# Antibody variants against the effector component of propane 2-monooxygenase

The target is the effector component of propane 2-monooxygenase.

Target sequence: MTSVGGLDSTYNFVGIVMARSAEGDAVADALRGKPGVEIIQQPAFWDIRAADKLEIDYDEVSEELGIDVDAYTIQHEMSTHYGRMVTTDDKLILFGDPIEAMNFLNGDT

Starting antibody Fv, numbered sequentially along each chain: VH: EVQLVQSGAEVKKPGASVKVSCKASGYNFNKYAIHWVRQAPGQGLEWIGYILPFAGFATYRRKFQGRVTMTADTSTSTVYMELSSLRSEDTAVYYCARLSDDIPDLYYWGQGTLVTVSS VL: DVQVTQSPSSLSASVGDRVTITCRSSQSVQLRNGKNLLSWYLHKPGKAPQLLIYEASNRASGVPDRFSGSGSGTDFTLTISSLQPEDFATYYCQQDYSLPLTFGQGTKVEIK

This is the structural model for those sequences.
């Protein structure tokens, strides 16, 4: 496995690779049409990406799926991600800038 | 038009490595994964893995882990698949492939690259 | 891993015959929304594989309507309603429900 920009460097883009399951399809559907989000359907997976930051709101995914969703639901169906993952009570966030992710965790920004 | 053009046939000894190229044209190279599939003589099709050129992220079938490396060169719109520690059973035609815009399955294929591993 | 198994391994047929090939997966490839993630390919010597059917029943662009796919869950069928001379080839099913992508062992359709 290789990554763009190395393991310790700032990613140019963020992304999440979701299985083509009911849960993975619901994540893709919840994100479809959002500004700056590109969704590419592949055999066996969704490739979902954004330039700087990707936010996945659990309530929006729950609406698409028809059952309650949390971070564990999404991560169970995830093959990989690129960017720094931060989970909160209401959303899963992927940061392209690890300094931004660290500042978010340390000071709520 | 979308095209995937692969490098030419290779003859290798057991234990060597081979690096097959797949040059993409006619589309946004960064948008789609490139999958690799092979067919050994008298055998069926076997998926090897894929690469996301945009992210440089690759995933390999477990049997190839540690022997296969996929890379992408965005400046030339070219994907590479390197298979090391070659064995006679690695003799096969190797294909690169991607999905179409509307069809979520492998629609566009390279012409294939014959790799022959013989003593 | 999800395995797919085809039947028969080969068959002989004449132009105009109806041909049926079956594919069975080791576990369901059907999503909760009803989509079946099973594809069919045609492969001739010296040529790249050609996608015929995706999601069990949808014909790919440019595929003649004599090709049809059916089935759900674990059991799938490719039907060629009236075999043409260009249809003599090896046919593969492939699941794209989960990685690794896996292909059936192939069905060779030969001229009688």
């Amino acid at each position: 496995m290789t990554s763009v920009g190395g393991l310790d460097s700032t990613y140019n883009f963020v992304g999440i690779v979701m299985a083509r399951s009911a849960e993975g399809d619901a994540v893709a559907d919840a994100l479809r049409g959002k500004p700056g989000v590109e969704i590419i359907q592949q055999p066996a997976f969704w490739d979902i990406r954004a330039a700087d930051k990707l936010e996945i709101d659990y309530d929006e995914v729950s609406e698409e799926l028809g059952i309650d969703v949390d971070a564990y639901t999404i991560q169970h169906e995830m093959s990989t991600h690129y960017g720094r993952m931060v989970t909160t009570d209401d959303k899963l966030i992927l940061f392209g800038d690890p300094i931004e992710a660290m500042n978010f965790l340390n000071g709520d920004t | 038009e979308v095209q995937l053009v692969q490098s030419g046939a290779e003859v290798k000894k057991p234990g060597a490595s081979v690096k097959v190229s797949c040059k993409a044209s006619g589309y946004n190279f960064n948008k789609y994964a490139i999958h690799w599939v092979r067919q050994a003589p008298g055998q069926g099709l076997e998926w090897i893995g894929y690469i996301l050129p945009f992210a440089g992220f690759a995933t390999y079938r477990r049997k190839f882990q540690g022997r296969v490396t996929m890379t992408a060169d965005t400046s030339t719109s070219t994907v590479y698949m390197e298979l090391s520690s070659l064995r006679s059973e690695d003799t096969a035609v190797y294909y690169c492939a991607r999905l179409s815009d509307d069809i979520p399955d492998l629609y566009y294929w390279g012409q294939g690259t014959l790799v022959t591993v013989s003593s | 891993d999800v395995q797919v198994t085809q039947s028969p391994s080969s068959l002989s047929a004449s132009v105009g015959d109806r041909v049926t090939i079956t594919c069975r997966s080791s576990q369901s490839v059907q999503l909760r929304n009803g989509k079946n993630l099973l594809s069919w390919y045609l492969h001739k010597p010296g040529k790249a594989p050609q996608l015929l059917i995706y999601e069990a029943s949808n014909r790919a662009s440019g595929v003649p309507d004599r090709f049809s796919g059916s089935g759900s869950g674990t059991d799938f069928t490719l039907t060629i309603s009236s075999l043409q001379p260009e249809d003599f080839a090896t046919y593969y099913c492939q699941q794209d429900y989960s990685l690794p992508l896996t292909f059936g062992q192939g069905t060779k359709v030969e001229i009688k």

All structures and binding changes here are computed predictions, not measurements.

## The heavy-chain loops and light CDR-L1

Q: Is binding predicted to be tighter or looser after heavy P104→Q?

A: Looser. In CDR-H3, the proline rests against target Q41. The glutamine variant cannot be placed reliably, so its contacts offer no explanation, though proline's rigid ring may help shape the loop. The starting sequence remains the working design.

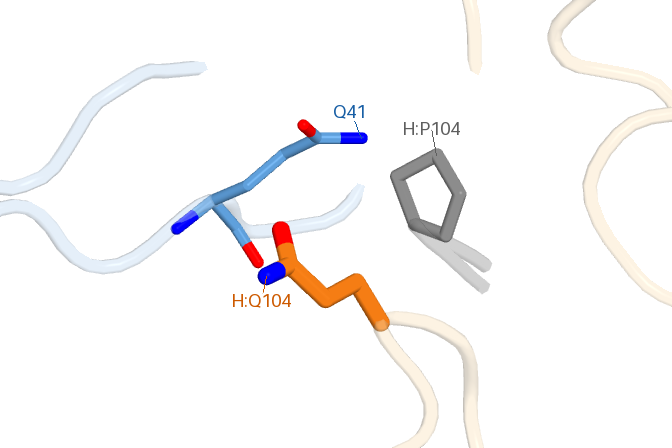
Heavy P104→Q beside target Q41, with the old side chain gray, the new one orange and the target blue. The close-ups each come from a single predicted structure, whose polar contacts are dashed; a bond that most other predictions lack is treated as absent in the text.

Q: Does heavy F57→I make the modelled antibody less sticky toward the target?

A: No, it is predicted to be stickier. This CDR-H2 phenylalanine lies against target T80, while isoleucine reaches both T80 and Y82. The compact, branched side chain may fit this patch better than a flat ring. The mutation joins the working design.

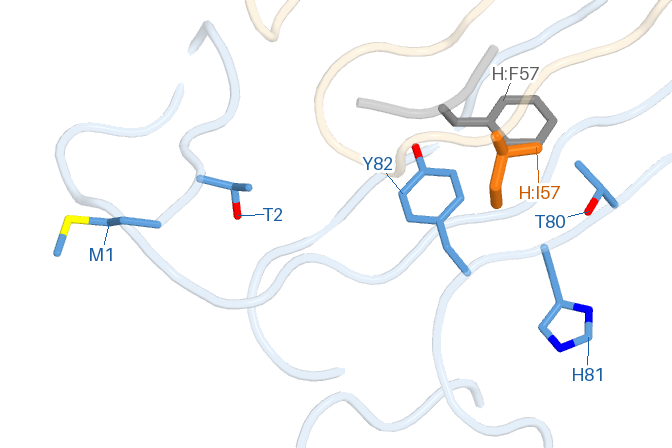
Heavy F57→I with target T80, H81 and Y82.

Q: What affinity change is expected from heavy L52→I?

A: A predicted decrease, so leucine stays in CDR-H2. It only grazes target V17, D47 and Y82. Isoleucine grazes those and R49, and heavy H35 gains a hydrogen bond to target Q42. These contacts do not explain the loss.

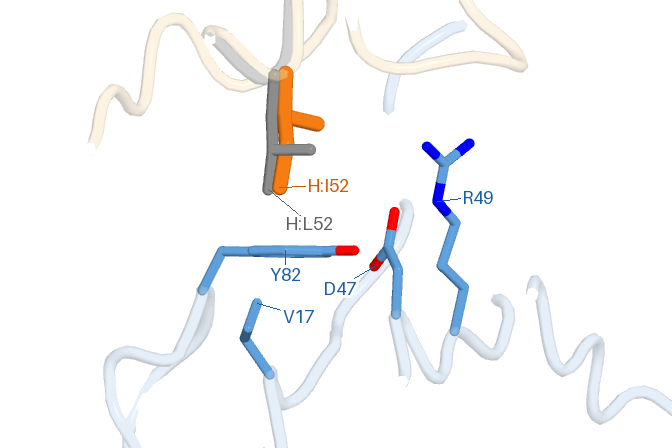
Heavy L52→I among target V17, D47, R49 and Y82.

Q: Tighter or looser predicted binding after heavy N30→T with light L31→Y?

A: Looser, and neither is kept. Heavy position 30, in CDR-H1, retains its hydrogen bond to target R49, which it makes through the backbone. Light position 31, in CDR-L1, moves from target R20 to D25. Leaving R20 may cost something, but this trial cannot separate the mutations.

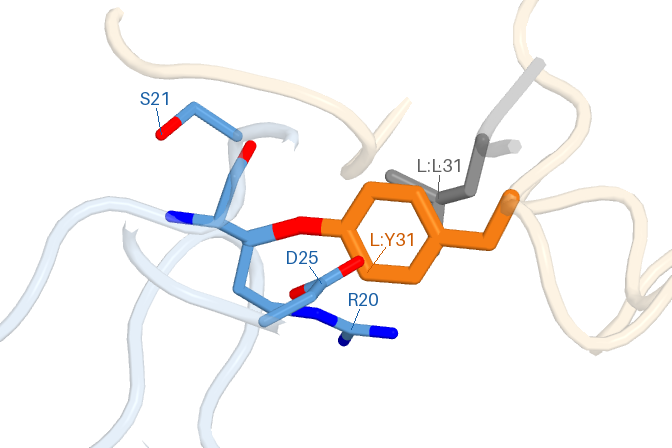
Light L31→Y near target R20, S21 and D25.

Q: With heavy N28→T and heavy F54→Y, is the antibody expected to be less sticky?

A: No, stickier in the prediction, and both enter the working design. Neither residue at position 28 holds a lasting target contact. At 54, tyrosine keeps phenylalanine's contacts with target F13 and Y82, adds D47 and R49, and hydrogen-bonds to D47, a natural partner for a hydroxyl. Heavy L52 also settles against target Y82, while heavy K31 lets go of target E38, I40 and R49. The gain belongs to the pair.

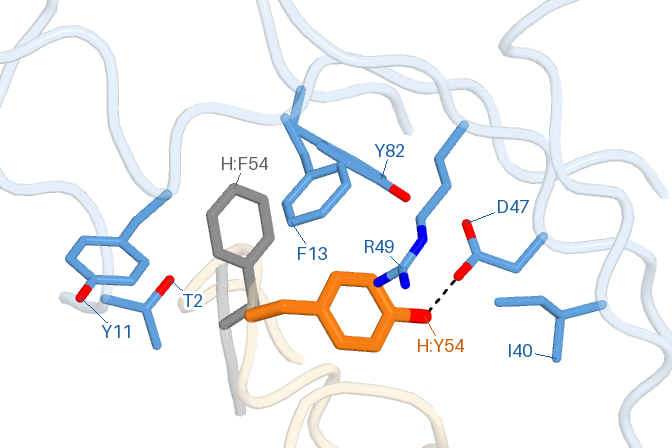
Heavy F54→Y with target F13, D47, R49 and Y82.

Q: What is the expected affinity change for heavy L99→V?

A: A predicted increase, and the working design takes the valine. Both residues press on target Q42 from CDR-H3. With valine, heavy Y32 meets target I40 and light L37 meets target R20, although light R32 leaves target A22. The shorter side chain may let the surrounding loops seat better.

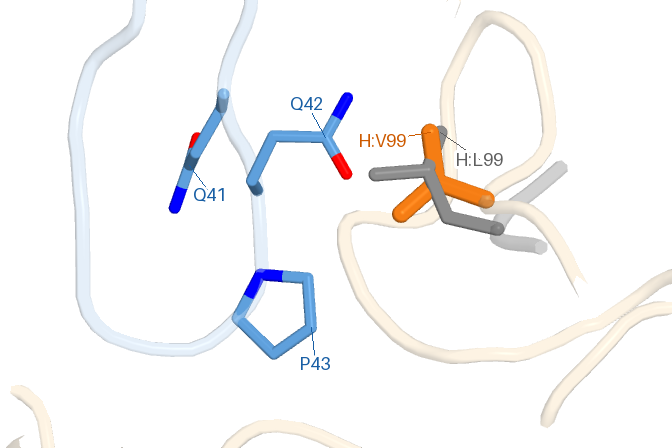
Heavy L99→V beside target Q41, Q42 and P43.

Q: Does modelled binding tighten or loosen after heavy A33→T with heavy Y50→I?

A: It loosens greatly, and both are dropped. Alanine only brushes target Q42, whereas threonine packs against it and forms a hydrogen bond. Isoleucine keeps tyrosine's contact with target F45. However, heavy Y32 loses target I40, and heavy L52 and I57 lose target Y82. The new bond may not repay the disturbed packing.

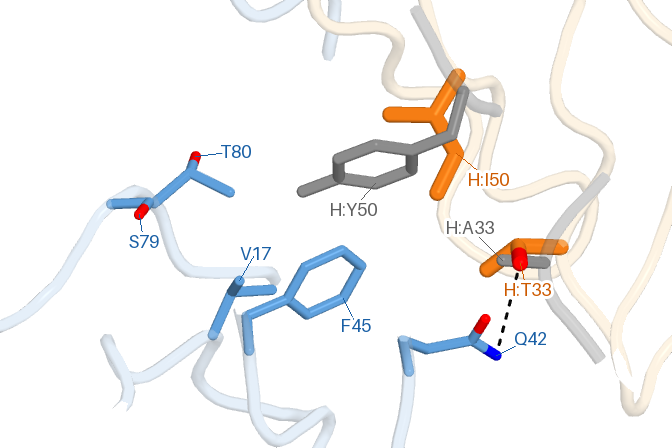
Heavy A33→T and Y50→I with target Q42, F45 and T80.

Q: Does returning to phenylalanine, heavy Y54→F, make the antibody less sticky?

A: No, it is predicted to be about equally sticky, and the working design keeps tyrosine. Phenylalanine trades target D47, R49 and Y82 for F13. Meanwhile, heavy K31 regains its salt bridge to target E38 and its contacts with I40 and R49. The two arrangements seem to balance, which cautions against crediting the earlier gain to the hydroxyl alone.

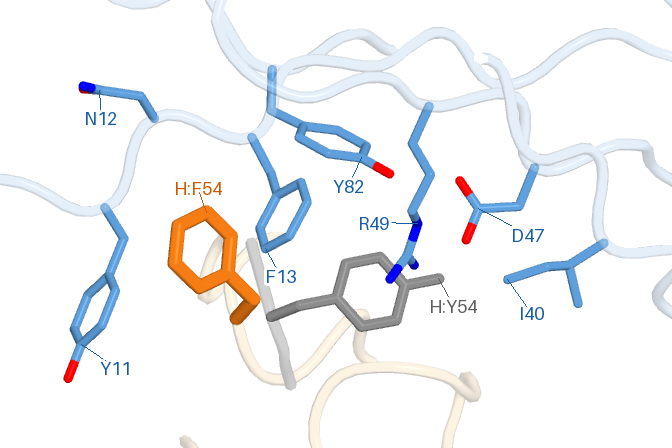
Heavy Y54→F among target F13, D47, R49 and Y82.

Q: How is affinity expected to change with heavy V99→G?

A: A large drop is predicted, so valine stays. With no side chain, glycine loses hold of target Q42. Heavy Y32, H35 and L106 also lose their interactions with target I40, Q42 and P43, respectively. Valine probably supports this whole cluster.

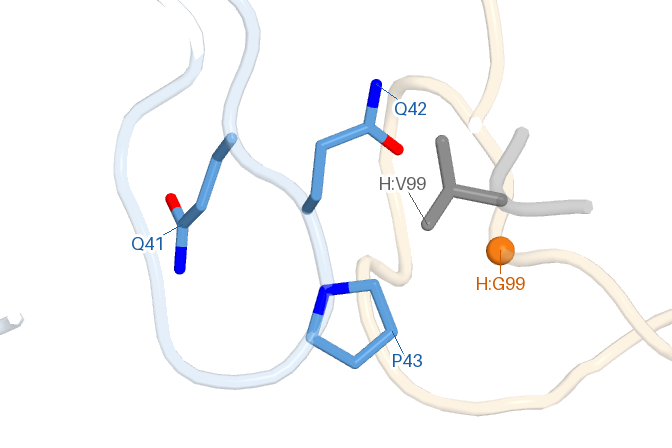
Heavy V99→G next to target Q41, Q42 and P43.

Q: Tighter or looser computed binding after heavy P104→I?

A: Much looser, and proline is retained. Isoleucine still lies against target Q41, but light L37 leaves target R20, and light R32 swaps its hydrogen bond to the target L65 backbone for contact with A22. Touching Q41 is evidently not enough, and proline's constraint on the loop may matter more.

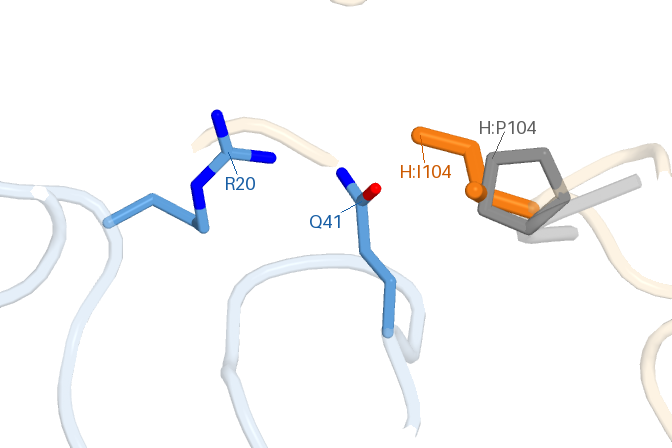
Heavy P104→I with target R20 and Q41.

Q: Is the antibody less sticky with light L31→Y alone?

A: Yes, it is predicted to be less sticky, so leucine stays. This time both residues contact target R20, but neighboring light R32 gives up its bond to the target L65 backbone and rests on A22. Both trials with tyrosine here fare worse, suggesting that the bulky ring suits this loop poorly.

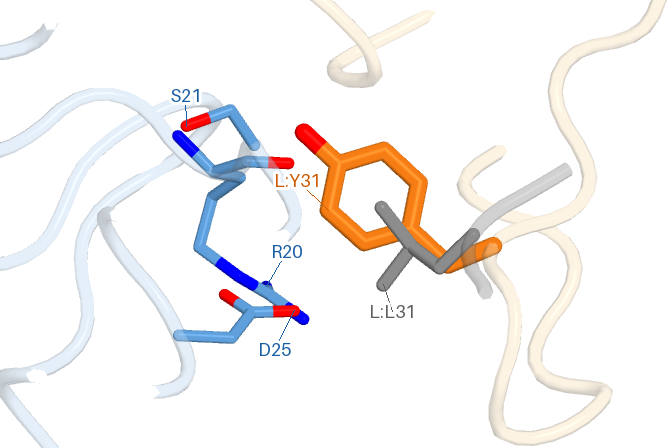
Light L31→Y beside target R20, S21 and D25.

Q: What affinity change is expected from heavy L52→V with heavy Y54→N?

A: A large predicted decrease, and neither is kept. Valine preserves the contact with target Y82, but asparagine leaves target D47, R49 and Y82 for F13, while heavy K31 recovers its contacts. Phenylalanine makes the same exchange without penalty, so the loss may come from removing the ring, shortening position 52, or both.

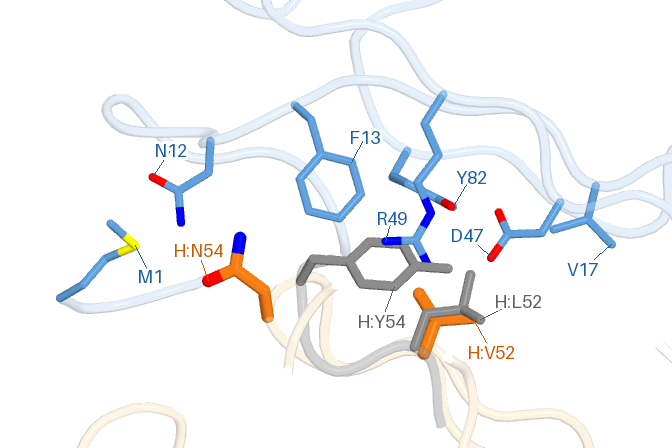
Heavy L52→V and Y54→N with target F13, D47, R49 and Y82.

## Light CDR-L3 and the target's Q42–A44 stretch

Q: Is predicted binding tighter or looser after light L101→F?

A: Far looser, so leucine remains. Both side chains sit against target P43. With phenylalanine, heavy Y32 loses target I40, and light R32 moves from target L65 to A22. The larger ring may crowd this spot and unsettle both chains.

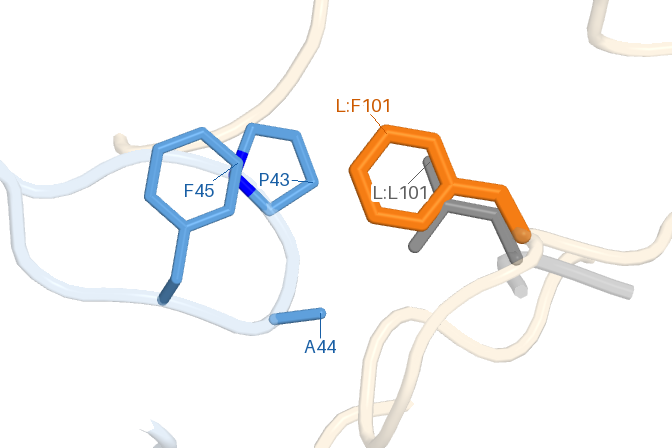
Light L101→F with target P43, A44 and F45.

Q: Do heavy A33→L and light L101→K make the antibody less sticky?

A: Yes, far less sticky by prediction, and both are discarded. Beforehand, the alanine skims target Q42 and the leucine rests on target P43. The variant yields no dependable bound structure. Crowding at heavy 33 or burying a charge at light 101 could each be responsible.

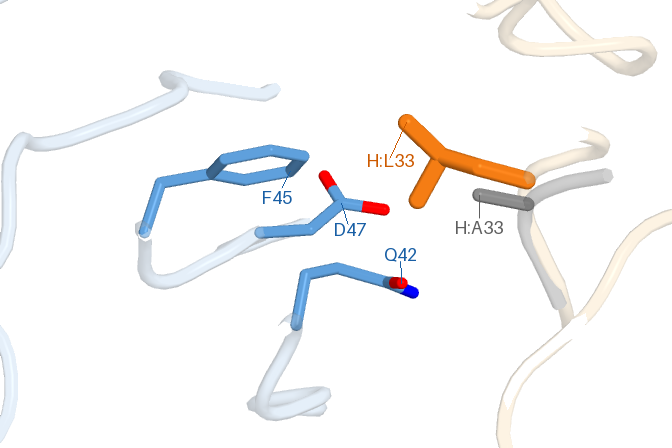
Heavy A33→L near target Q42, F45 and D47.

Q: What is the expected affinity change for light S98→Q?

A: None to speak of, and the working design keeps serine. Either residue only brushes target A44, so the longer side chain seems to add little. Light R32 again moves from target L65 to A22, which suggests that this shift alone does not explain the losses in other trials.

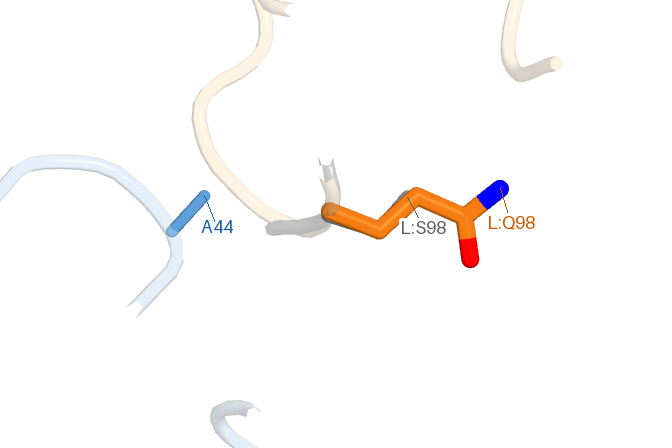
Light S98→Q beside target A44.

## Around the target's I40–Q42 strand

Q: Tighter or looser modelled binding after heavy P104→Q with light R32→K?

A: Much looser, and neither is adopted. Glutamine maintains contact with target Q41, but light L37 loses target R20. Lysine keeps arginine's charge, yet replaces the hydrogen bond to the target L65 backbone with a faint touch on A22. Losing proline probably contributes, given the earlier trials, while lysine's share is unknown.

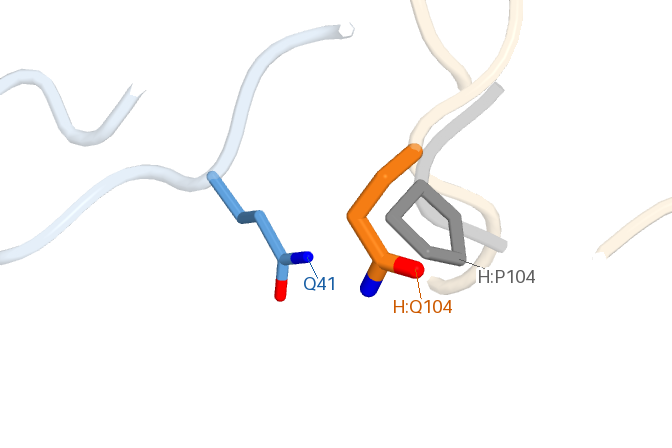
Heavy P104→Q next to target Q41.

Q: Does heavy V99→H leave the antibody less sticky?

A: Yes, less sticky in the model, so valine stays. Histidine still packs against target Q42 and adds a hydrogen bond to it. However, heavy H35 loses its own bond to Q42, and heavy Y32 leaves target I40. The larger, polar ring appears to exchange one bond for another at the expense of packing.

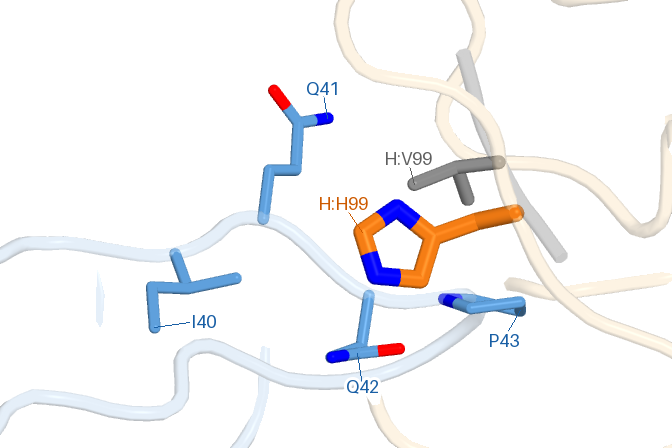
Heavy V99→H with target I40, Q41, Q42 and P43.

Q: What affinity change is expected from heavy Y32→K with heavy Y54→T?

A: A large predicted decrease, leaving the working design unchanged. Where tyrosine 32 rests on target I40, lysine only skims I40 and Q42. Threonine hydrogen-bonds to target R49 but lacks tyrosine 54's broad packing and its bond to D47. The antibody shifts on the target, and heavy H35 and V99 lose target Q42. Removing both rings may leave too little surface to hold it in place.

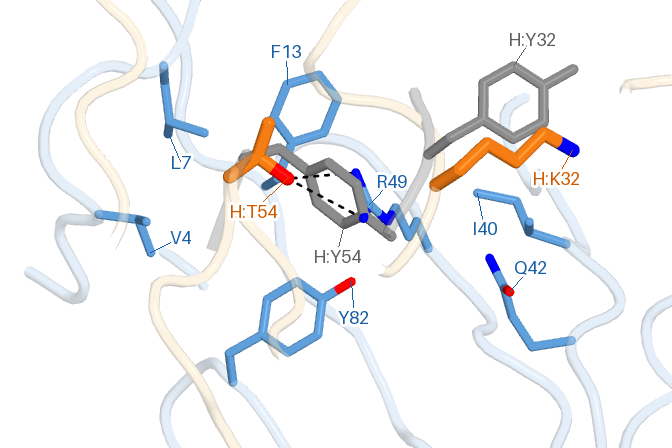
Heavy Y32→K and Y54→T with target I40, Q42, R49 and Y82.

## The whole interface

The best design overall carries heavy N28→T, F54→Y, F57→I and L99→V. It is predicted to bind far better than the start, and its interface is modelled with confidence.

Final sequence: VH: EVQLVQSGAEVKKPGASVKVSCKASGYTFNKYAIHWVRQAPGQGLEWIGYILPYAGIATYRRKFQGRVTMTADTSTSTVYMELSSLRSEDTAVYYCARVSDDIPDLYYWGQGTLVTVSS VL: DVQVTQSPSSLSASVGDRVTITCRSSQSVQLRNGKNLLSWYLHKPGKAPQLLIYEASNRASGVPDRFSGSGSGTDFTLTISSLQPEDFATYYCQQDYSLPLTFGQGTKVEIK

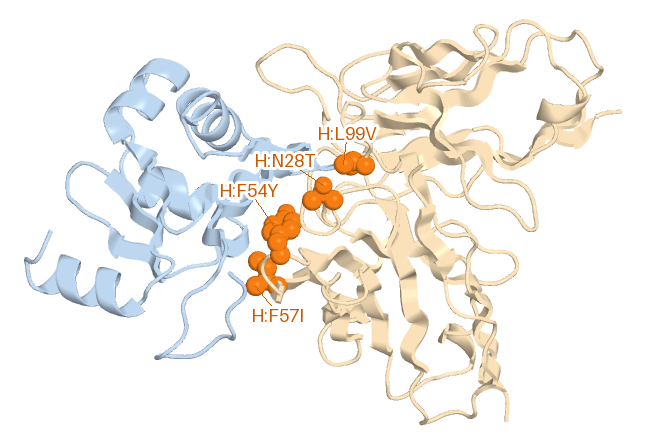
The final complex, with the target pale blue, the antibody pale orange and the side chains that differ from the start as orange spheres.

The predictions favor closely fitted, mostly nonpolar side chains along target I40–F45. Heavy 99 does best with valine against target Q42, ahead of leucine, histidine and glycine. Proline is preferred at heavy 104 against target Q41, and leucine at light 101 against target P43. Heavy Y32, H35, Y50 and L106 and light D96 and L99 complete this surface, though none is tested alone.

Around target D47, R49 and Y82, the predictions favor leucine at heavy 52, isoleucine at heavy 57 and probably an aromatic ring at heavy 54, where tyrosine and phenylalanine perform about equally. Beside target R20, light 31 does better with leucine than tyrosine.

They disfavor replacing the CDR-H3 proline, emptying heavy 99, and putting large rings at light 31 or 101. An extra hydrogen bond to target Q42 brings no predicted benefit in variants that also lose the surrounding packing.